# A minibinder against an OsmC-like protein

## The starting interface

The starting design was a 69-residue minibinder that laid its first strand along a strand of its target, an OsmC-like protein from Pseudomonadota. All structures were models, and whether a change raised, lowered or preserved binding was judged by computation rather than measured.

Target sequence: MIMPGPETIRPALCERDARIRDNQNRVIANMVAVPEPARSTIVTTGRVGEGLACTVTQGRFETRMDLGPGMGGDASAPSPGFYARAAIAGCVAIAVKMTAARSGLSFREVNVEVATDFDDSALFGLGNASAAPTETRLTIRIDSDEPRAEIDRLVARTLEMDPWFLALRDPQVVVVTVA

Starting binder: SIYYEIILKRDKDENGNNRRTVRIRYFDDDDEDLEEFLERQRERREERKKKRKKLAKLLGDDDPDDFFF

The predicted pose of the binder on its target:
């Protein structure tokens, strides 16, 4: 077998990244062939009974949320804010890594930090500020030897397709029903 | 390492309407702006520590990093 010359050699993805690429390329081909099932609804339920501890379920997974004793909780699980920031940090980190694998880019590490600024008194209606974060900052750090321009383009493309980043950036249609 | 900072800010425009501002900055190892960015992040971390202690007092000494919104 004759190897390509030095100027055409591409670093091979490791086996783990190749698995990501191959599995996701199969999903893409399936969605192209049969697109209707790709429109989905995913449901998560949170239930609070006694106290403030909340049981959260989705499919086969279950987790909990709580608040500290100073707020009347039992400190039995992380706060809602923990999970909200984790969802963004995790979604972006995973999306960058998987898009890199499909694009043939090798990243040794993707690190995402998410910081949110609040006026916390707004939780209780004090003052005039909204309770929503006034600013959210993401810091993405990528450890890689790939060309800078390719990493830049990949990050930009990834953010345009990341559902939980887009949910922060773009207005959402929200329907609330009280039964 | 290559760093990206994405800032999503909520504010009001001159007519009082809600506005979302998105800014993306790019940094690399040879960029003098990278050193300035990292220094600013260190300062932000120290300010957060001070604010966290003050917020914890308001919350009955709960650690807000663990148990708050």
């Amino acid at each position: 077998m004759i190897m390509p010359g030095p100027e055409t050699i591409r670093p091979a993805l490791c086996e783990r990244d190749a698995r990501i690429r191959d599995n996701q390329n199969r999903v893409i081909a399936n969605m192209v062939a049969v697109p209707e099932p790709a429109r989905s609804t995913i449901v998560t339920t949170g239930r609070v009974g006694e106290g403030l501890a909340c049981t959260v379920t989705q499919g086969r997974f279950e987790t909990r949320m709580d608040l500290g004793p100073g707020m009347g909780g039992d400190a039995s699980a992380p706060s809602p804010g923990f999970y909200a920031r984790a969802a963004i940090a995790g979604c972006v980190a995973i999306a960058v890594k998987m898009t890199a694998a499909r694009s043939g880019l090798s990243f040794r590490e993707v690190n995402v930090e998410v910081a949110t600024d609040f006026d916390d008194s707004a939780l209780f209606g004090l003052g005039n500020a909204s309770a929503a974060p006034t600013e959210t900052r993401l810091t993405i750090r990528i450890d890689s030897d790939e060309p800078r321009a390719e990493i830049d383009r990949l990050v930009a493309r990834t953010l345009e397709m990341d559902p939980w980043f887009l949910a922060l950036r773009d207005p959402q249609v929200v329907v609330v029903t009280v039964a | 390492s290559i760093y990206y900072e994405i800032i999503l800010k909520r504010d009001k425009d001159e007519n009082g309407n809600n506005r979302r501002t998105v800014r993306i900055r790019y940094f690399d190892d040879d960029d003098e702006d990278l050193e300035e960015f990292l220094e600013r992040q260190r300062e932000r971390r120290e300010e957060r520590k001070k604010k966290r202690k003050k917020l914890a007092k308001l919350l009955g000494d709960d650690d807000p990093d663990d148990f708050f919104f």

The binder's Ile2, Tyr4, Ile6, Leu8 and Arg10 made backbone hydrogen bonds to the target strand running from Thr134 to Ile142. The first four of these also turned their side chains toward target helices. The binder's second strand and helix flanked this pairing, and its C-terminal tail lay among the target's Leu67, Met71 and Leu123.

Each mutant carried one or more swaps in the binder and was compared with the parent, the best design up to that point.

## The tail and the second strand

The first mutant combined p.Val22Gln, p.Asp62Gly and p.Phe69Asn. Its predicted verdict was an equivalent binder, and the parent stayed. On the second strand, Gln22 only grazed target Arg169, where valine had packed. In the tail, Gly62 gave up aspartate's hold on target Gly68 through Met71. Asn69 left target Leu67, Pro80 and Leu123 for Phe118 and a hydrogen bond to Asp120. The tail seemed able to trade partners, although gains and losses may have cancelled.

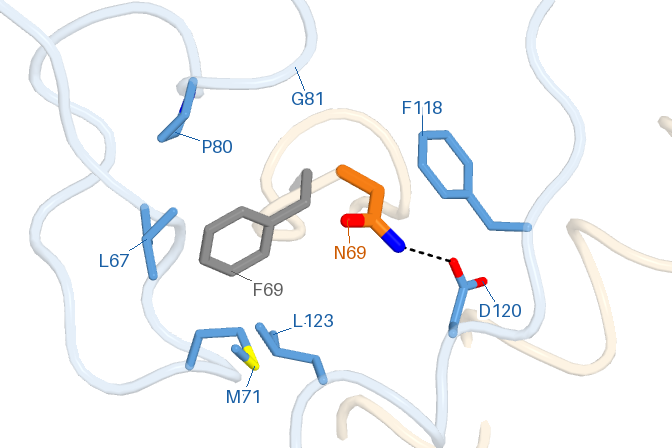
The p.Phe69Asn swap near target Leu67, Phe118, Asp120 and Leu123, with the old side chain gray, the new one orange and target residues blue. The close-ups each come from a single predicted structure, whose polar contacts are dashed; the text follows the consensus of the predictions, so the two can differ.

The swap p.Tyr26Val was predicted to improve binding, and this mutant became the parent. Tyrosine on the second strand had rested against target Asp152, whereas valine packed against target Arg148. Binder Ile2 also gained target Ile151. Valine favors strands and can lie against the hydrocarbon stem of an arginine, so it may have offered a closer fit to this helix.

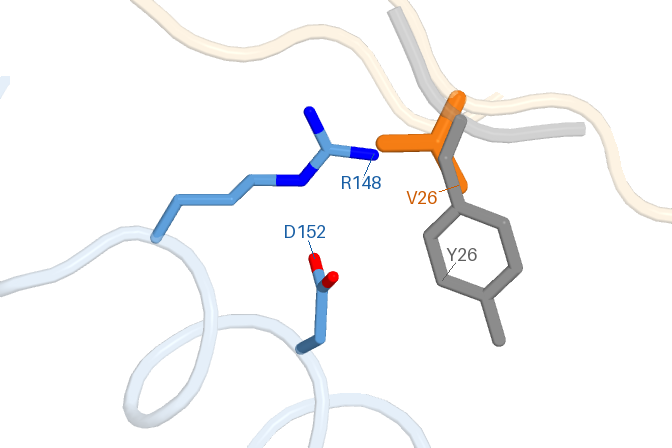
The p.Tyr26Val swap with target Arg148 and Asp152.

Against the new parent, p.Ile2Gln with p.Asp62Arg and p.Phe67Trp lost heavily on predicted binding. Gln2 kept its backbone pairing but no longer packed on target Arg148 or Ile151, and binder Val26 lost Arg148 too. In the tail, Arg62 found no lasting partner, and Trp67 exchanged target Leu67, Gly68 and Ala75 for packing on Met71. Putting a polar group at the start of the strand was a plausible cost, but the swaps could not be separated.

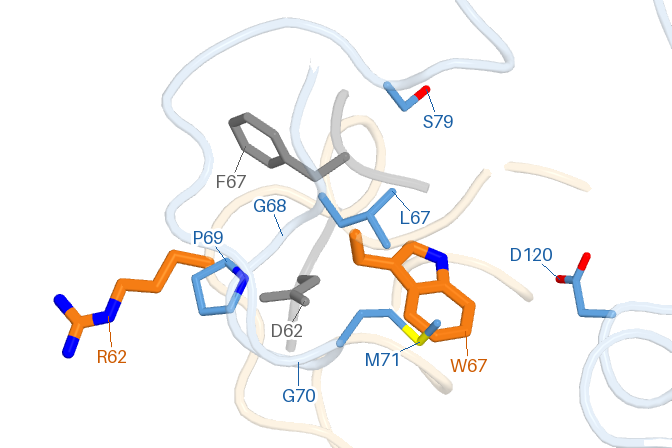
The p.Phe67Trp and p.Asp62Arg swaps near target Leu67, Gly68, Gly70 and Met71.

## The paired strand and its neighbors

Together, p.Tyr4Gln, p.Arg10Gln and p.Arg45Gly were predicted to be strongly unfavorable for binding. Gln4 still hydrogen-bonded to target Asp152 and touched Val155, but lost the ring's packing on Ile142, Ile151 and Asp152. Gln10 lost target Ala132, and Gly45 removed a salt bridge from the binder's helix to target Glu113. Lost aromatic packing and a helix loosened by glycine could both have contributed.

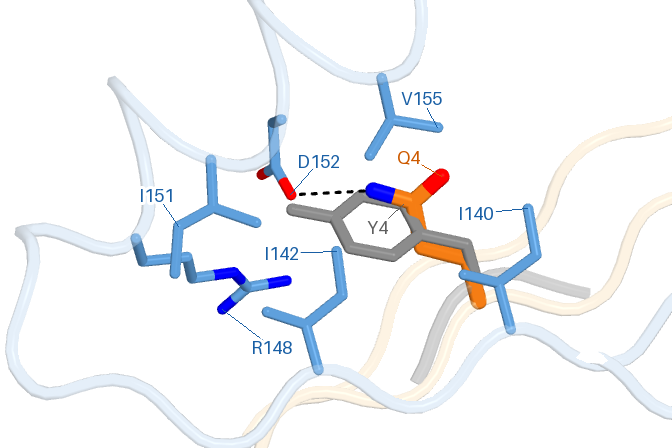
The p.Tyr4Gln swap with target Ile142, Ile151, Asp152 and Val155.

The next mutant carried p.Arg44Tyr, p.Leu55Ala and p.Phe67Lys. The computed verdict was an impaired binder. On the helix, Tyr44 replaced a like-charge approach to target Arg137 with hydrogen bonds to it and to Asp117, while Ala55 lost a faint touch on target Asp120. Lys67 formed a salt bridge with that aspartate but abandoned phenylalanine's contacts around target Gly68. The new polar bonds apparently did not repay what was lost.

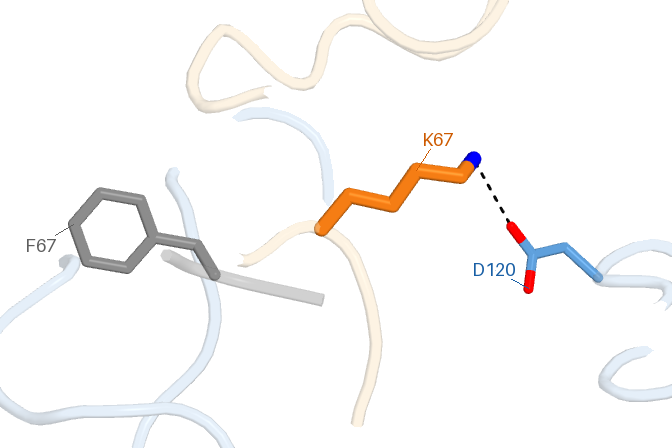
The p.Phe67Lys swap near target Asp120, with the old binder laid onto the new pose.

Combining p.Glu5Leu, p.Arg20Trp and p.Leu55Ile was expected to impair binding. Position 5 on the first strand and position 55 on the helix had little contact before or after. The clearest change was on the second strand, where Arg20 had hydrogen-bonded to the backbone of target Leu168 and Asp170, and tryptophan merely brushed the area. Arginine's long reach and hydrogen-bond donors suit exposed carbonyls, which may explain part of the decline.

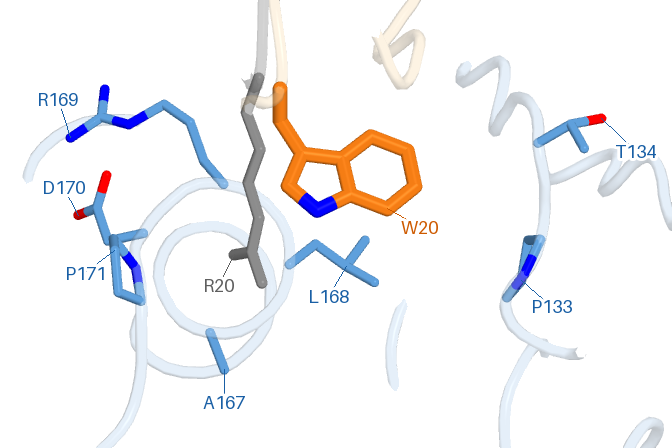
The p.Arg20Trp swap near target Leu168, Arg169 and Asp170.

Against the parent, p.Lys9Tyr tied on modelled binding and was not kept. Tyrosine packed on target Glu135 as lysine had, suggesting that this strand position did not need a positive charge.

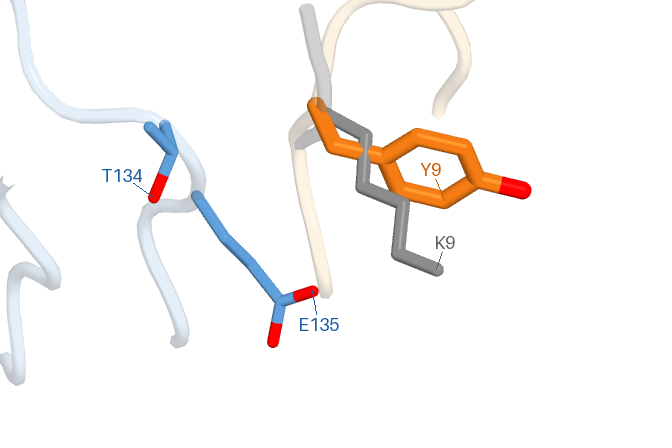
The p.Lys9Tyr swap with target Thr134 and Glu135.

At the same position, p.Lys9Arg was neutral for predicted binding. Arginine only skimmed target Thr134 and Glu135. With three different side chains performing alike, position 9 appeared to contribute little.

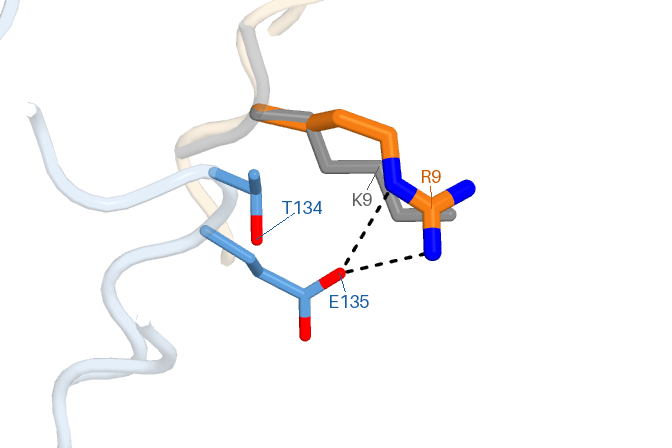
The p.Lys9Arg swap with target Thr134 and Glu135.

## The two ends of the binder

Another mutant brought together p.Ile2Val, p.Arg48Ala and p.Phe69Pro. The modelled verdict was an improved binder, and all three swaps passed into the new parent. Val2 kept its backbone pairing and its packing on target Arg148, though not on Ile151. Ala48 removed both a salt bridge to target Glu113 and a like-charge approach to Arg137. Pro69 kept the backbone bond to target Arg85 and packed on Phe118, while binder Phe67 shifted onto target Met71, Asp120 and Leu123. Reduced repulsion or a better-seated tail could have helped, but no swap was tested alone.

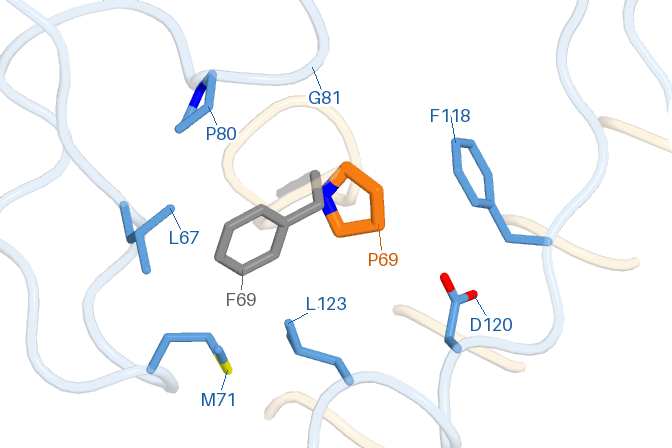
The p.Phe69Pro swap near target Leu67, Pro80, Phe118 and Leu123.

In the tail, p.Asp66Asn was predicted to make no difference to binding. Asparagine retained the backbone bond to target Gly68, packed on Leu67 and Ala75, and hydrogen-bonded to the backbone of Ala77. Binder Asp65 meanwhile lost its bond to target Ser79, so the exchange may have been even.

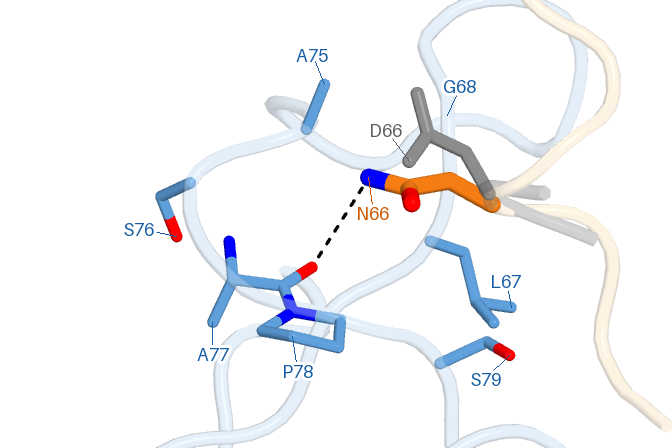
The p.Asp66Asn swap near target Leu67, Gly68, Ala75 and Ala77.

Against the parent, p.Leu8Lys with p.Gln41Asp and p.Phe67Ile lost on computed binding by a wide margin. This mutant could not be placed reliably on the target, so its contacts were unknown. In the parent, Leu8 had nestled among target Thr136, Phe165, Leu168 and Arg169, Gln41 on the helix had hydrogen-bonded to target Thr139, and Phe67 had packed in the tail site. A charge in leucine's largely nonpolar pocket would be costly, but that remained an inference.

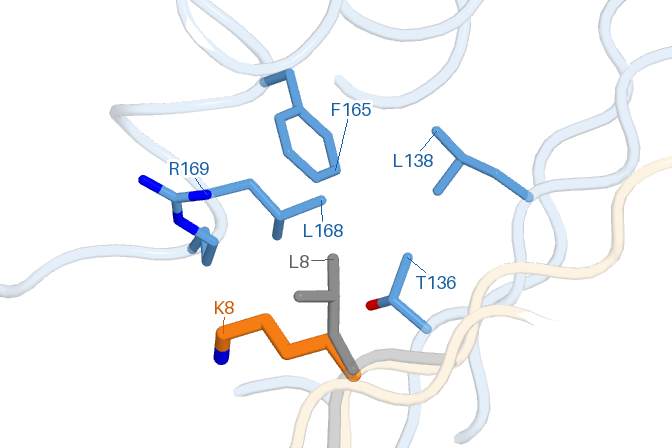
The p.Leu8Lys swap with target Thr136, Leu138, Phe165, Leu168 and Arg169.

## The rim and core of the strand interface

On the second strand, p.Asn17Glu was computed to be neutral for binding and was not kept. Neither side chain made lasting contact with the target. Binder Asp62 lost its contacts in this model without evident cost, another hint that they were dispensable.

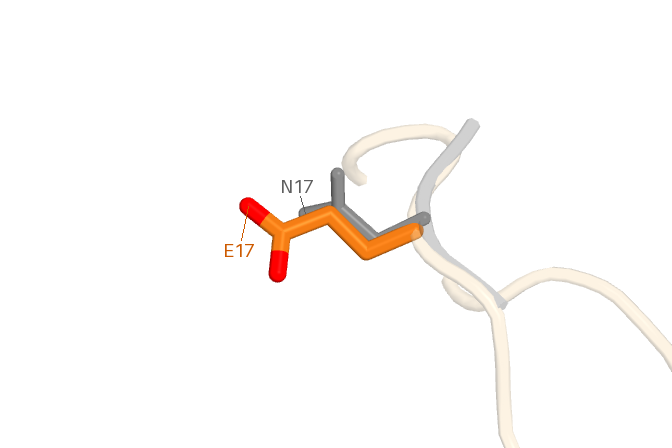
The p.Asn17Glu swap, with no target residue close enough to be drawn.

For the p.Phe37Ala mutant, the predicted verdict was an impaired binder. This helix phenylalanine had only grazed target Thr139, and alanine made no steady contact, so direct contacts hardly explained the result. The ring may have supported the binder's own fold, since binder Ser1 and Ile6 lost packing on target Arg141 and Leu159, respectively.

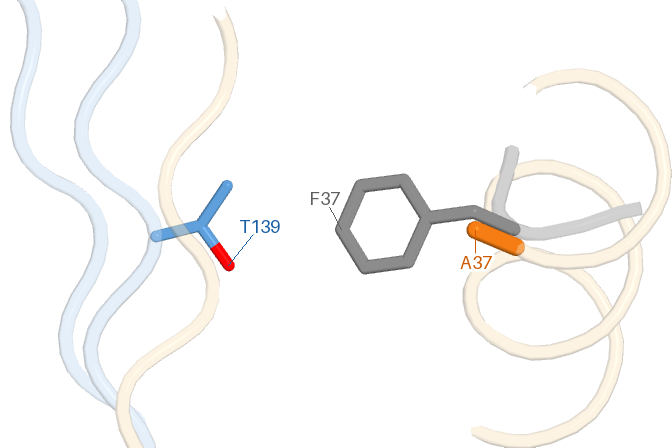
The p.Phe37Ala swap with target Thr139.

In the middle of the first strand, p.Ile6Ala was predicted to impair binding. The backbone bond to target Leu138 survived, but packing on Ile140, Leu159 and Phe165 disappeared. Alanine was presumably too short to fill this hydrophobic patch, and strand pairing did not make up for it.

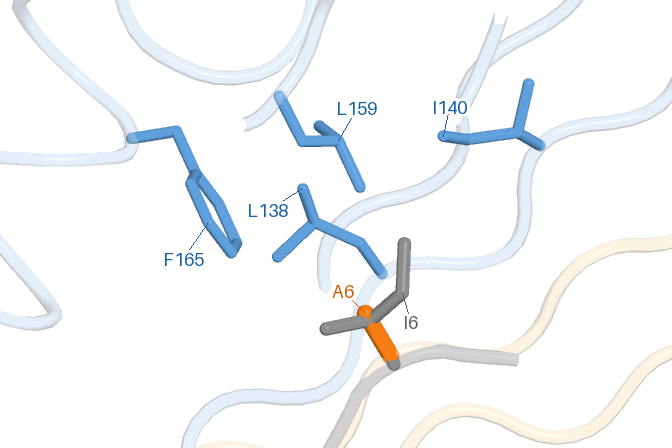
The p.Ile6Ala swap with target Leu138, Ile140, Leu159 and Phe165.

Against the parent, p.Tyr3Glu lost badly on modelled binding. Glutamate still packed on target Arg141 but formed no salt bridge, despite the opposite charges. Binder Ser1 lost Arg141, and binder Val26 lost target Arg148. A broad aromatic ring can lie against arginine and also suits a strand, so tyrosine may have steadied this whole end of the interface.

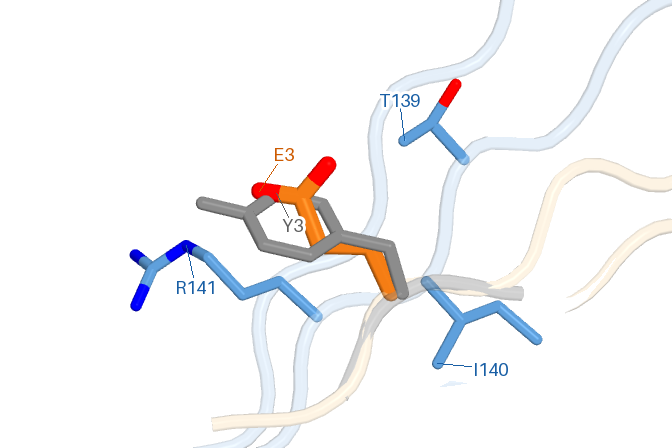
The p.Tyr3Glu swap with target Thr139, Ile140 and Arg141.

At the strand's far end, p.Arg10His was expected to be neutral for binding, and the parent stayed. Histidine lost arginine's hydrogen bonds to the backbone of target Ala132 and Pro133 but preserved the main-chain pairing with Thr134. The side chain seemed to matter little here.

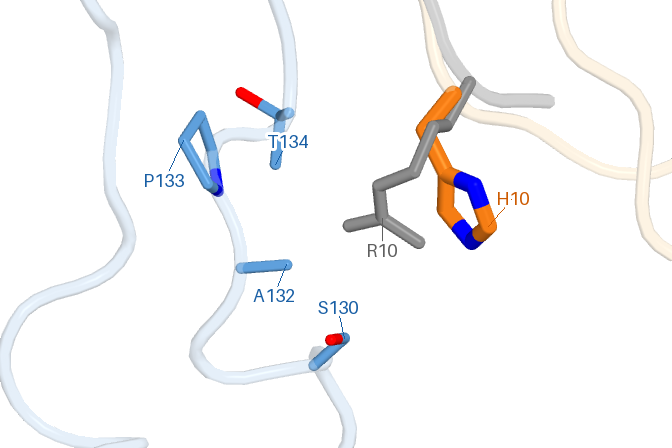
The p.Arg10His swap with target Ala132, Pro133 and Thr134.

The p.Leu59Arg mutant received a computed verdict of equivalent binder. Near the end of the helix, arginine packed on target Met71 as leucine had, probably through its hydrocarbon stem. Binder Asp62 again lost its contacts, while binder Arg44 gained a salt bridge to target Glu135.

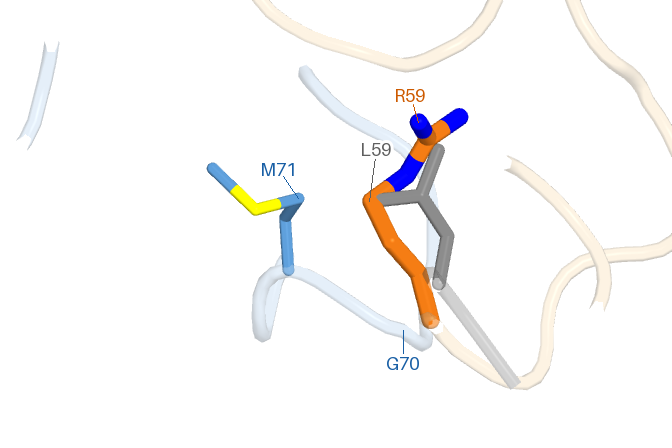
The p.Leu59Arg swap with target Gly70 and Met71.

The combination of p.Ser1Arg, p.Tyr3Ala and p.Leu8Ala was predicted to impair binding severely. Arg1 moved from target Arg141 to Asp143, and Ala3 scarcely reached Arg141. Ala8 kept its backbone bond but lost all packing on target Thr136, Phe165, Leu168 and Arg169. The result fitted the earlier losses involving positions 3 and 8, without apportioning blame.

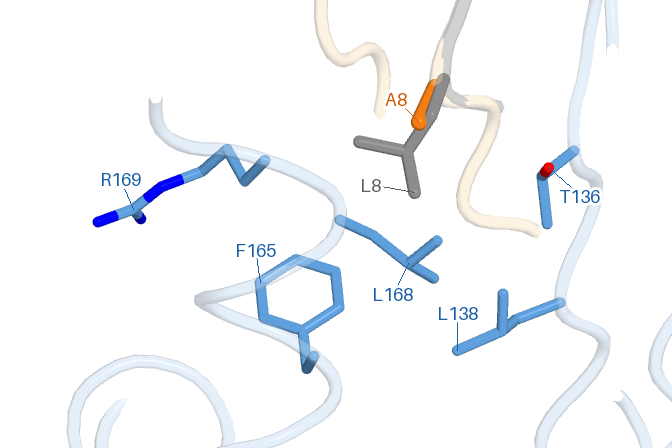
The p.Leu8Ala swap with target Thr136, Phe165, Leu168 and Arg169.

## The assembled interface

The best design carried p.Ile2Val, p.Tyr26Val, p.Arg48Ala and p.Phe69Pro. It was predicted to bind far better than the starting design, with a confidently modelled interface.

Final binder: SVYYEIILKRDKDENGNNRRTVRIRVFDDDDEDLEEFLERQRERREEAKKKRKKLAKLLGDDDPDDFFP

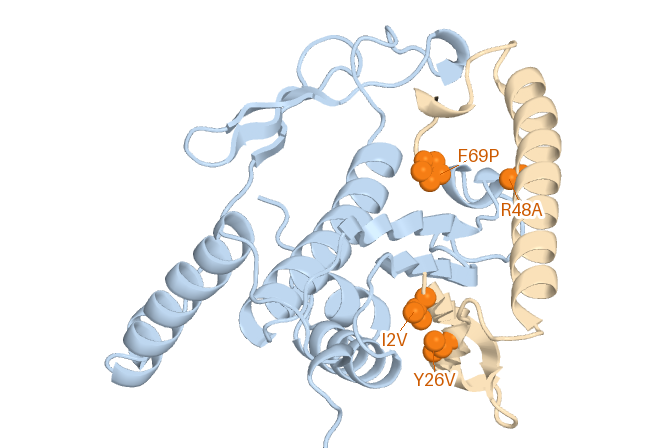
The whole final complex, with the target pale blue, the binder pale orange and side chains that differ from the start as orange spheres.

## What the target wants

The predictions favored a binder strand paired with target Thr134 through Ile142 and furnished with nonpolar or aromatic side chains. Single swaps supported Tyr3 against target Arg141, a sizeable hydrophobic residue at position 6 against target Ile140, Leu159 and Phe165, and compact Val26 beside target Arg148. They also favored keeping Phe37, perhaps for the fold.

Combined swaps suggested, less firmly, valine or isoleucine at binder position 2, tyrosine at 4, leucine at 8, arginine at 20 and phenylalanine at 67. Ala48 and Pro69 were favored only as a package with Val2. Positions 9, 10, 17, 59 and 66 tolerated the single swaps tried.

The predictions argued against cutting the strand's main packing residues down to alanine or making them polar. They also gave little reason to add a charge for a nearby partner at the expense of existing packing.